A binder for this site on the immunoglobulin-like domain-containing protein from Enterococcus faces a mixed chemical problem. Exposed tyrosines and aliphatic side chains lie among basic residues, amides and open backbone groups, so the binder has to cover nonpolar surface without stranding the polar groups beside it. All structures and outcomes below are computed predictions, and real binding may differ.

Target sequence: MLEAYGAVLPNEYTIGESYITGKYIGGVAKARIAINGTPQALGGTFDSGLFKYYVGANKIKIDDQVTMTAYDINNRVLESNKSIVVRNNKVGEIDG

Starting design, an 85-residue minibinder: NNNGMSPEDRREFLAQAREIIELYLRAADELAAAGADPELVREFRSLAEETLKAVETDSMSEEEYIALDLRLFALYNKIVAKLAQ

Backbone model:
């Protein structure tokens, strides 16, 4: 009887990876990222508390602002604009 | 259109797109059964079917798909909002 609820807990994204991964709770079934405010494709595979979202290896750059919005199966927003930490693999870089 | 997309990235993109569009086609049937505005449901189903065909034939760019994806998303939400009135 509860209304939809859920959240995503994304791992830090390393430049060059094809997927954003992480954990989720609740009824998350789909997600969309935005890169500097520009929305990307709706997607994501959500299973047993773990998710991966295809982004492609060449989409995100180190200085990009990346957020994820999580939805249930009916497009209800469960969490909006969750920040994703973007990092480079280079030695000595400090994650924000 | 598909610049910079490896064959594996292309396959993953299309698989993700197909799953979403198939969910929308099932949702169109559910909205119709729930009494949603039939003109809007017809528009939504038609757009989803067109998009699915393009995904299955690998005939659109990622940018073109995102535009259709956003239209489908907005139209779904419009239908649900109107049904709730």
């Amino acid at each position: 009887m509860l209304e939809a609820y859920g959240a995503v807990l994304p791992n830090e994204y390393t430049i060059g990876e094809s997927y954003i991964t992480g954990k989720y709770i609740g009824g998350v079934a789909k997600a969309r990222i935005a890169i500097n405010g520009t929305p990307q494709a709706l997607g994501g595979t959500f299973d047993s508390g773990l998710f991966k979202y295809y982004v492609g290896a060449n989409k995100i750059k180190i200085d990009d602002q990346v957020t994820m919005t999580a939805y249930d199966i009916n497009n209800r927003v469960l969490e909006s604009n969750k920040s994703i930490v973007v990092r480079n693999n280079k030695v000595g870089e400090i994650d924000g | 259109n598909n610049n910079g997309m490896s064959p594996e990235d292309r396959r993953e993109f299309l698989a993700q797109a197909r799953e979403i569009i198939e969910l929308y086609l099932r949702a169109a049937d559910e909205l119709a059964a729930a009494g949603a505005d039939p003109e809007l449901v017809r528009e939504f189903r038609s757009l989803a079917e067109e998009t699915l065909k393009a995904v299955e034939t690998d005939s659109m760019s990622e940018e073109e798909y995102i535009a259709l994806d956003l239209r489908l998303f907005a139209l779904y939400n419009k239908i649900v909002a109107k049904l709730a009135q």

The binder meets the target with helices 1 and 3. Each step makes one or two swaps in the current lead, the best design so far, and is judged against it.

## Step 1: Positions 16 and 23

Asparagine in place of Gln16, with methionine in place of Leu23, is predicted to be tolerated, with no clear gain. The shorter amide gives up packing on target Gly43 and a hydrogen bond to the target's Gly44 backbone, while position 23 trades target Ile73 for Lys30. The starting design remains the current lead.

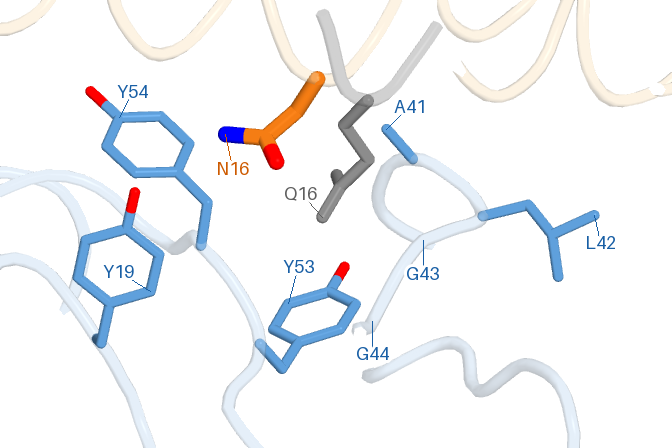
Asparagine (orange) in place of Gln16 (gray), with target residues including Gly43, Gly44 and Tyr54 in blue. Dashes in these pictures mark polar contacts in a single prediction; only those that persist from model to model count as bonds in the text.

## Step 2: Positions 9 and 73

Threonine in place of Asp9 and tyrosine in place of Phe73 are together expected to hurt greatly. Asp9 lies against target Tyr54, and Phe73 sits among target Leu42, Tyr71 and Asn75. The variant cannot be placed reliably, leaving open whether the branched threonine or the added ring hydroxyl is responsible.

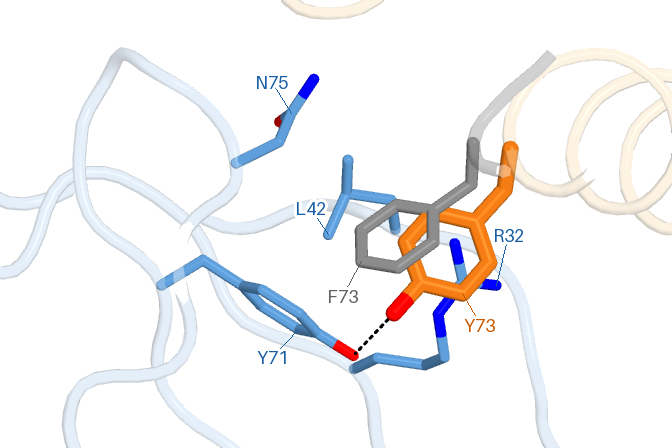
Tyrosine in place of Phe73, with target Arg32, Leu42, Tyr71 and Asn75.

## Step 3: Positions 3 and 16

With aspartate in place of Asn3 and asparagine in place of Gln16, the predicted effect is positive. Loop position 3 has no lasting target contact in either form. Asn16 leaves target Gly43 and Gly44 and only grazes target Tyr54, against which binder Phe13 stops packing. These contacts do not explain the gain. Both swaps enter the current lead.

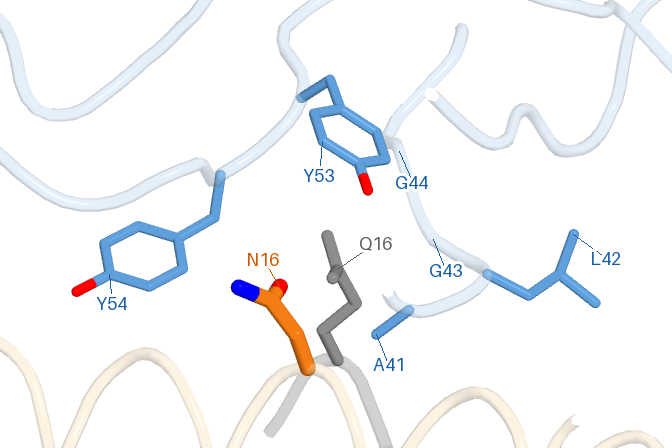
Asparagine in place of Gln16, with target Gly43, Gly44 and Tyr54.

## Step 4: Positions 9 and 65

Serine in place of Asp9, with asparagine in place of Tyr65, is predicted to be severely damaging. The original residues rest on target Tyr54 and Ala41, respectively, and the variant finds no dependable pose. Shrinking both may loosen two helices at once.

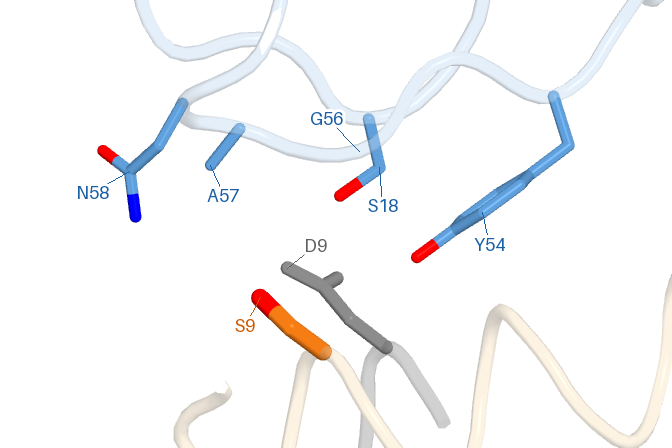
Serine in place of Asp9, with target Tyr54, Gly56 and Ala57.

## Step 5: Positions 76 and 80

Arginine in place of Tyr76 and isoleucine in place of Val80 are expected to help. Tyr76, on helix 3, hydrogen-bonds to target Asn74. Arg76 instead bonds to target Asn75 and the Ile73 backbone, despite nearing the positive target Lys30, while Ile80 just reaches target Asn74. Binder Asn77 also replaces binder Tyr24 as a partner of target Asn75. The richer polar network plausibly explains the gain, though neither swap is isolated. Both are carried forward.

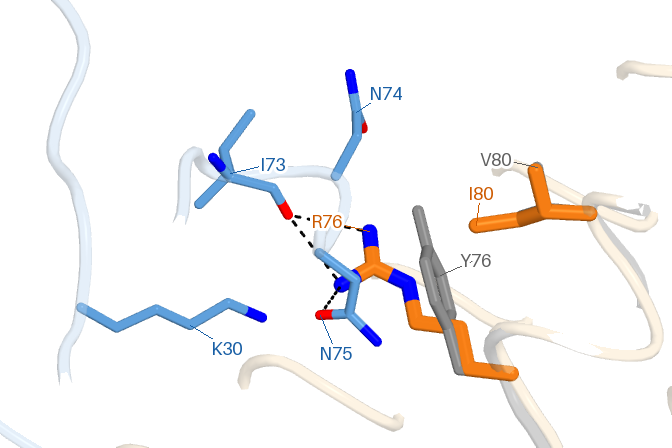
Arginine in place of Tyr76 and isoleucine in place of Val80, with target Lys30, Ile73, Asn74 and Asn75.

## Step 6: Positions 9 and 16

The design with alanine in place of Asp9 and aspartate in place of Asn16 is far inferior by the score. In the current lead, Asp9 hydrogen-bonds to target Tyr54 and the Ala57 backbone, whereas alanine merely brushes that tyrosine. Asp16 makes little contact, and binder Arg76 and Asn77 lose their bonds to target Asn75.

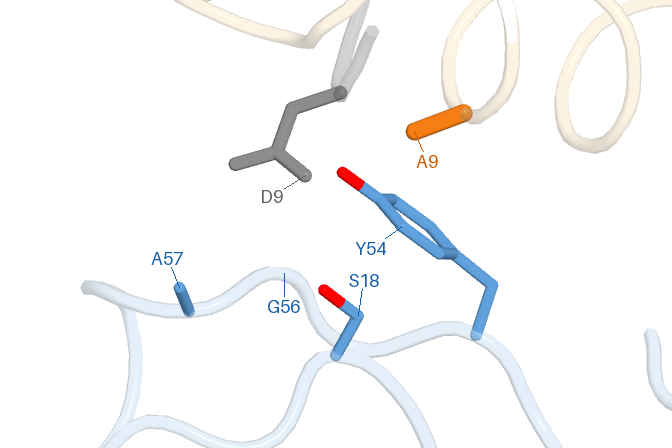
Alanine in place of Asp9, with target Tyr54 and Ala57.

## Step 7: Position 69

Lysine in place of Asp69 is expected to hurt badly. From helix 3, the aspartate forms a salt bridge with target Arg32 and a hydrogen bond to the target's Leu42 backbone. No credible pose emerges with lysine, probably because it sets a positive charge against the arginine and cannot accept that hydrogen bond.

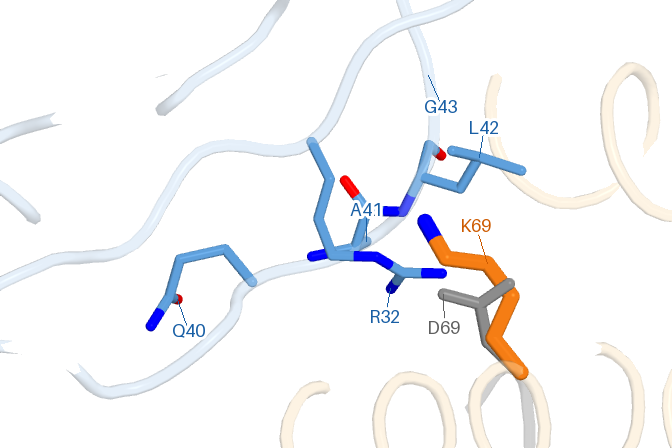
Lysine in place of Asp69, overlaid on the earlier pose, with target Arg32 and Leu42.

## Step 8: Position 9

For leucine in place of Asp9, the predicted effect is strongly negative. Leucine still rests on target Tyr54, but the position's hydrogen bonds vanish, as do those of the distant binder Arg76. Nonpolar contact alone seems a poor substitute for the carboxylate.

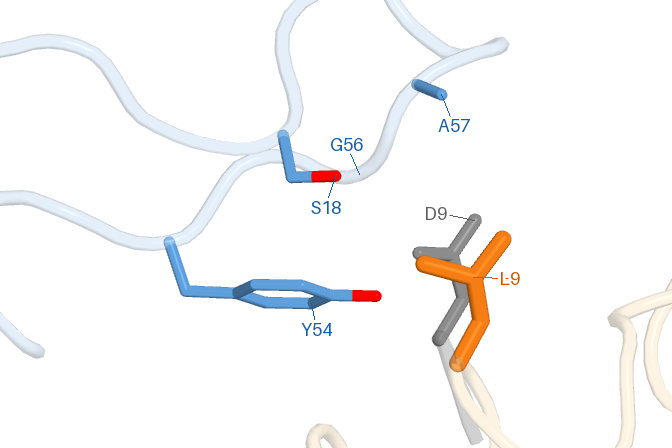
Leucine in place of Asp9, with target Ser18, Tyr54 and Ala57.

## Step 9: Positions 62 and 66

Isoleucine in place of Glu62, with glutamine in place of Ile66, is predicted to be very damaging. Position 62 exchanges a salt bridge with target Lys59 for contact with target Tyr54, and position 66 keeps target Ala41 but loses Gln40. The binder shifts, suggesting that one or both original residues help seat helix 3.

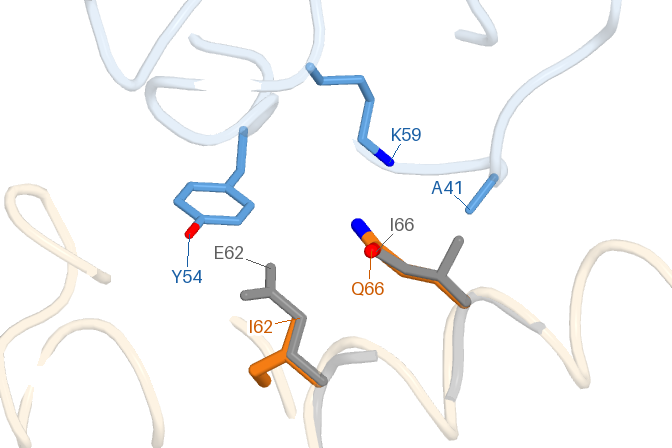
Isoleucine in place of Glu62 and glutamine in place of Ile66, with the old binder overlaid on the new pose beside target Ala41, Tyr54 and Lys59.

## Step 10: Position 73

Lysine in place of Phe73 is far inferior by the score. The phenyl ring fits against target Leu42, Tyr71 and Asn75, and without it the binder's placement becomes uncertain. A flexible cation probably covers this patch poorly, especially near target Arg32.

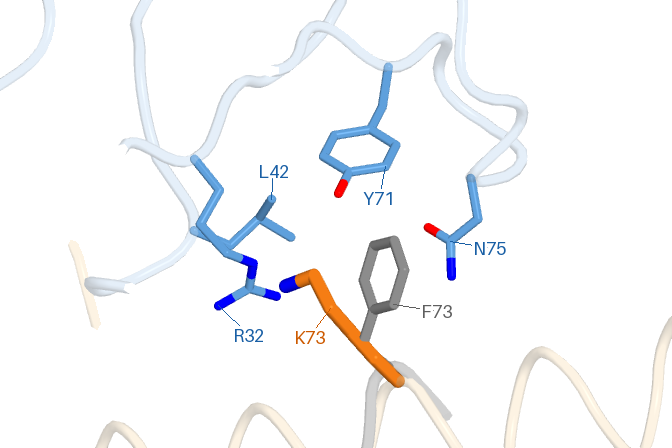
Lysine in place of Phe73, overlaid on the earlier pose, with target Arg32, Leu42 and Tyr71.

## Step 11: Positions 9 and 13

Leucine in place of Asp9, now with tryptophan in place of Phe13, is expected to hurt considerably. Both new side chains press on target Tyr54, but the aspartate's hydrogen bonds are gone, and binder Leu70 and Phe73 lose contact with target Arg32 and Leu42, respectively. The larger ring does not rescue the leucine.

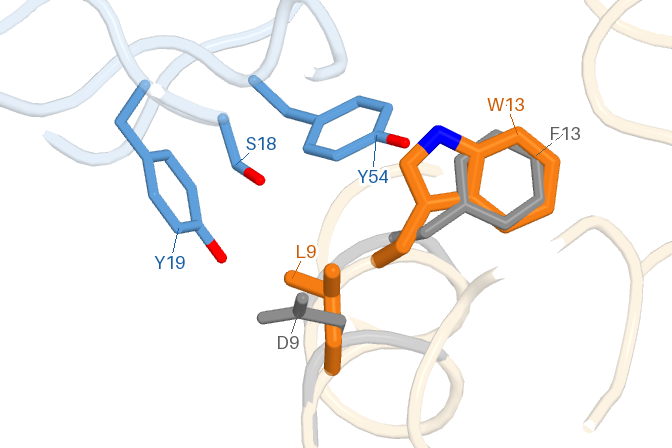
Leucine in place of Asp9 and tryptophan in place of Phe13, with the old binder overlaid on the new pose beside target Tyr19 and Tyr54.

## Step 12: Position 65

Asparagine in place of Tyr65, on its own, has a large negative predicted effect. The ring covers target Ala41, which the short amide scarcely reaches, and binder Asn77 loses its bond to target Asn75. This modest packing contact appears important, and its loss could suffice to explain step 4.

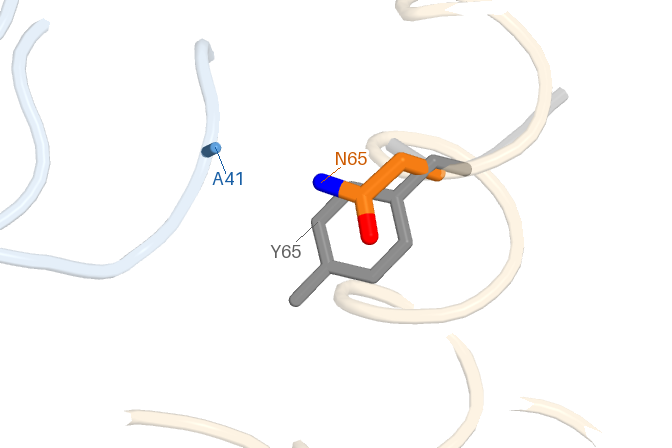
Asparagine in place of Tyr65, with target Ala41.

## Step 13: Position 9

Methionine in place of Asp9 is predicted to be highly damaging. Its backbone still hydrogen-bonds to target Tyr54, and its side chain lies on target Gly56. The carboxylate's bonds to target Tyr54 and Ala57 are missing, so the backbone bond alone appears insufficient.

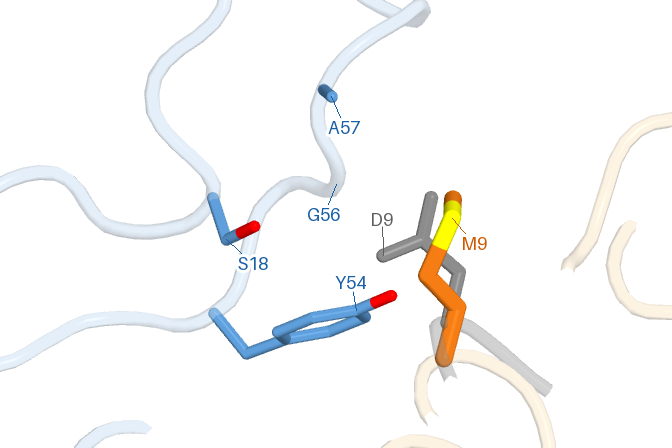
Methionine in place of Asp9, with target Tyr54, Gly56 and Ala57.

## Step 14: Position 77

Glutamate in place of Asn77 is expected to hurt, though less severely than the preceding swap. A hydrogen bond to target Asn75 dwindles to a glancing contact. Glutamate is longer and its carboxylate cannot donate a hydrogen bond, either of which could spoil the pairing.

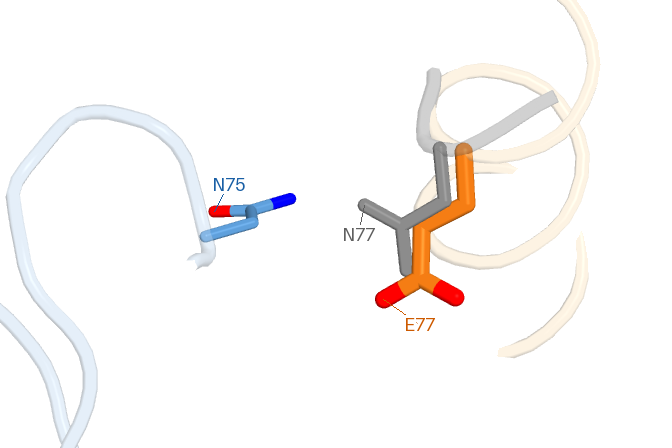
Glutamate in place of Asn77, with target Asn75.

## Step 15: Positions 62 and 73

With glutamine in place of Glu62 and tyrosine in place of Phe73, the predicted effect is sharply negative. One swap removes the charge that pairs with target Lys59, the other adds a hydroxyl near target Leu42 and Tyr71, and no reliable pose results. Both variants carrying Tyr73 fare poorly, but neither tests it alone.

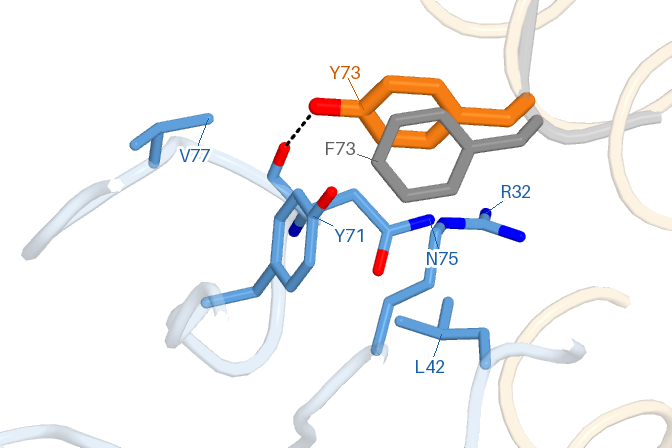
Tyrosine in place of Phe73, with target Leu42, Tyr71, Asn75 and Val77.

## Step 16: Positions 20 and 69

Methionine in place of Ile20 and glutamate in place of Asp69 give a design far inferior by the score. Glu69 preserves the links to target Arg32 and Leu42, while Met20 loses target Gly43 and binder Asn77 releases target Asn75. Such small changes do not readily explain the drop, though longer, more flexible side chains may fit less well.

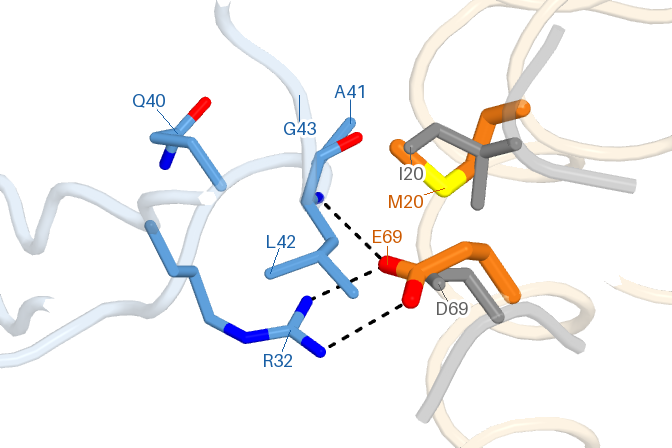
Methionine in place of Ile20 and glutamate in place of Asp69, with target Arg32, Leu42 and Gly43.

## Step 17: Positions 12 and 62

Glutamine in place of Glu12, with leucine in place of Glu62, is expected to hurt greatly. Glu12 hydrogen-bonds to target Tyr19 and leans on target Tyr54, while Glu62 pairs with target Lys59. The variant has no trustworthy placement. All three designs lacking Glu62 suffer, which hints that its salt bridge matters, although each carries a second swap.

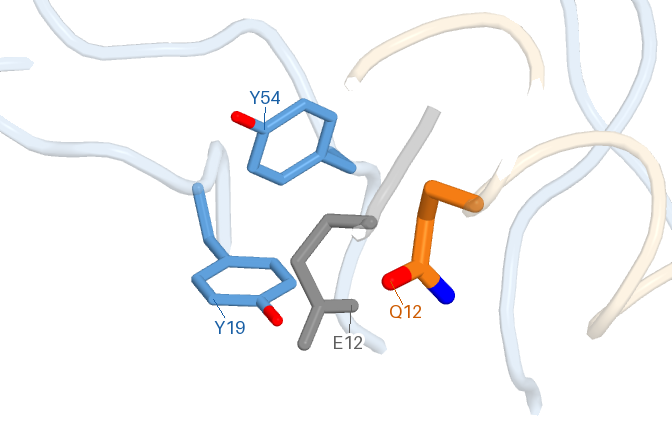
Glutamine in place of Glu12, with target Tyr19 and Tyr54.

## Step 18: Position 23

Tyrosine in place of Leu23 is predicted to be advantageous. The ring keeps leucine's contacts with target Lys30 and Ile73 and also reaches target Leu42. Nearby, binder Ile20 gains target Lys30, binder Tyr24 gains target Leu42, and binder Arg76 no longer crowds the lysine's like charge. The broader side chain appears to seat helix 1 more fully, and it joins the current lead.

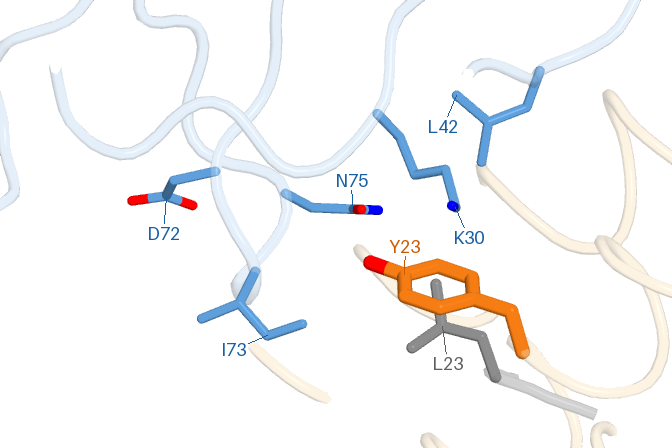
Tyrosine in place of Leu23, with target Lys30, Leu42 and Ile73.

## Step 19: Positions 16 and 73

Isoleucine in place of Asn16 and glutamate in place of Phe73 are predicted to be severely damaging. Ile16 stays against target Tyr54 but lacks the bond that Asn16 now makes to target Tyr19. Glu73 gains a salt bridge with target Arg32 and forfeits all the ring's packing. The new charge pair apparently cannot repay the combined losses.

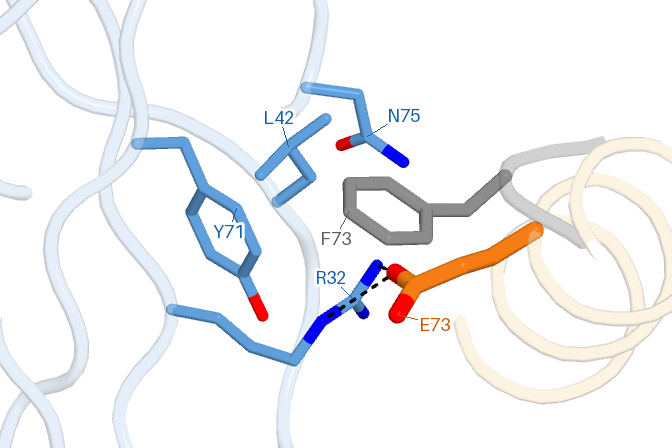
Glutamate in place of Phe73, with target Arg32, Leu42, Tyr71 and Asn75.

## The resulting design

The best design comes from step 18 and is far superior to the start by the score. It carries Asp3, Asn16, Tyr23, Arg76 and Ile80.

Final sequence: NNDGMSPEDRREFLANAREIIEYYLRAADELAAAGADPELVREFRSLAEETLKAVETDSMSEEEYIALDLRLFALRNKIIAKLAQ

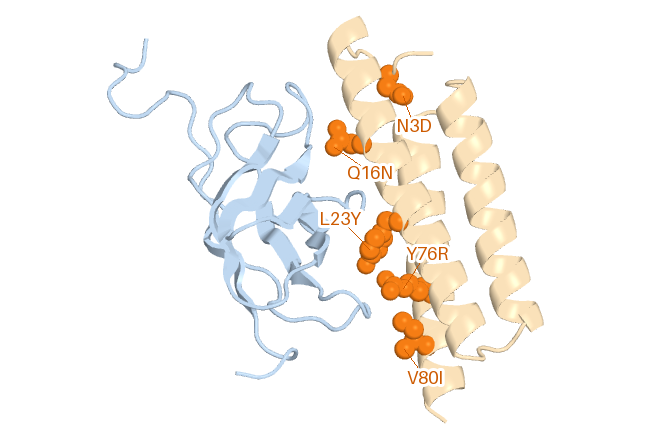
The final complex, with the target pale blue, the binder pale orange and the side chains that differ from the start as orange spheres.

On binder helix 1, the predictions favor aspartate at 9 beside target Tyr54, hydrogen-bonding residues at 12 and 16 facing target Tyr19, and isoleucine at 20 with tyrosine at 23 over target Lys30 and Leu42. On helix 3, they favor acids at 62 and 69 opposite target Lys59 and Arg32, tyrosine at 65 over target Ala41, and phenylalanine at 73 against target Leu42 and Tyr71. Arginine at 76 and asparagine at 77 supply hydrogen bonds to the target loop from Ile73 to Asn75. Single swaps support the choices at 9, 23, 65, 69, 73 and 77, while the others rest on paired swaps and modelled contacts.

The predictions disfavor nonpolar residues at binder position 9, a small amide at 65, a positive charge at 69, lysine and probably glutamate at 73, and glutamate at 77. Overall, they favor a binder that broadens its aromatic cover around target Leu42 while keeping the surrounding salt bridges and hydrogen bonds intact.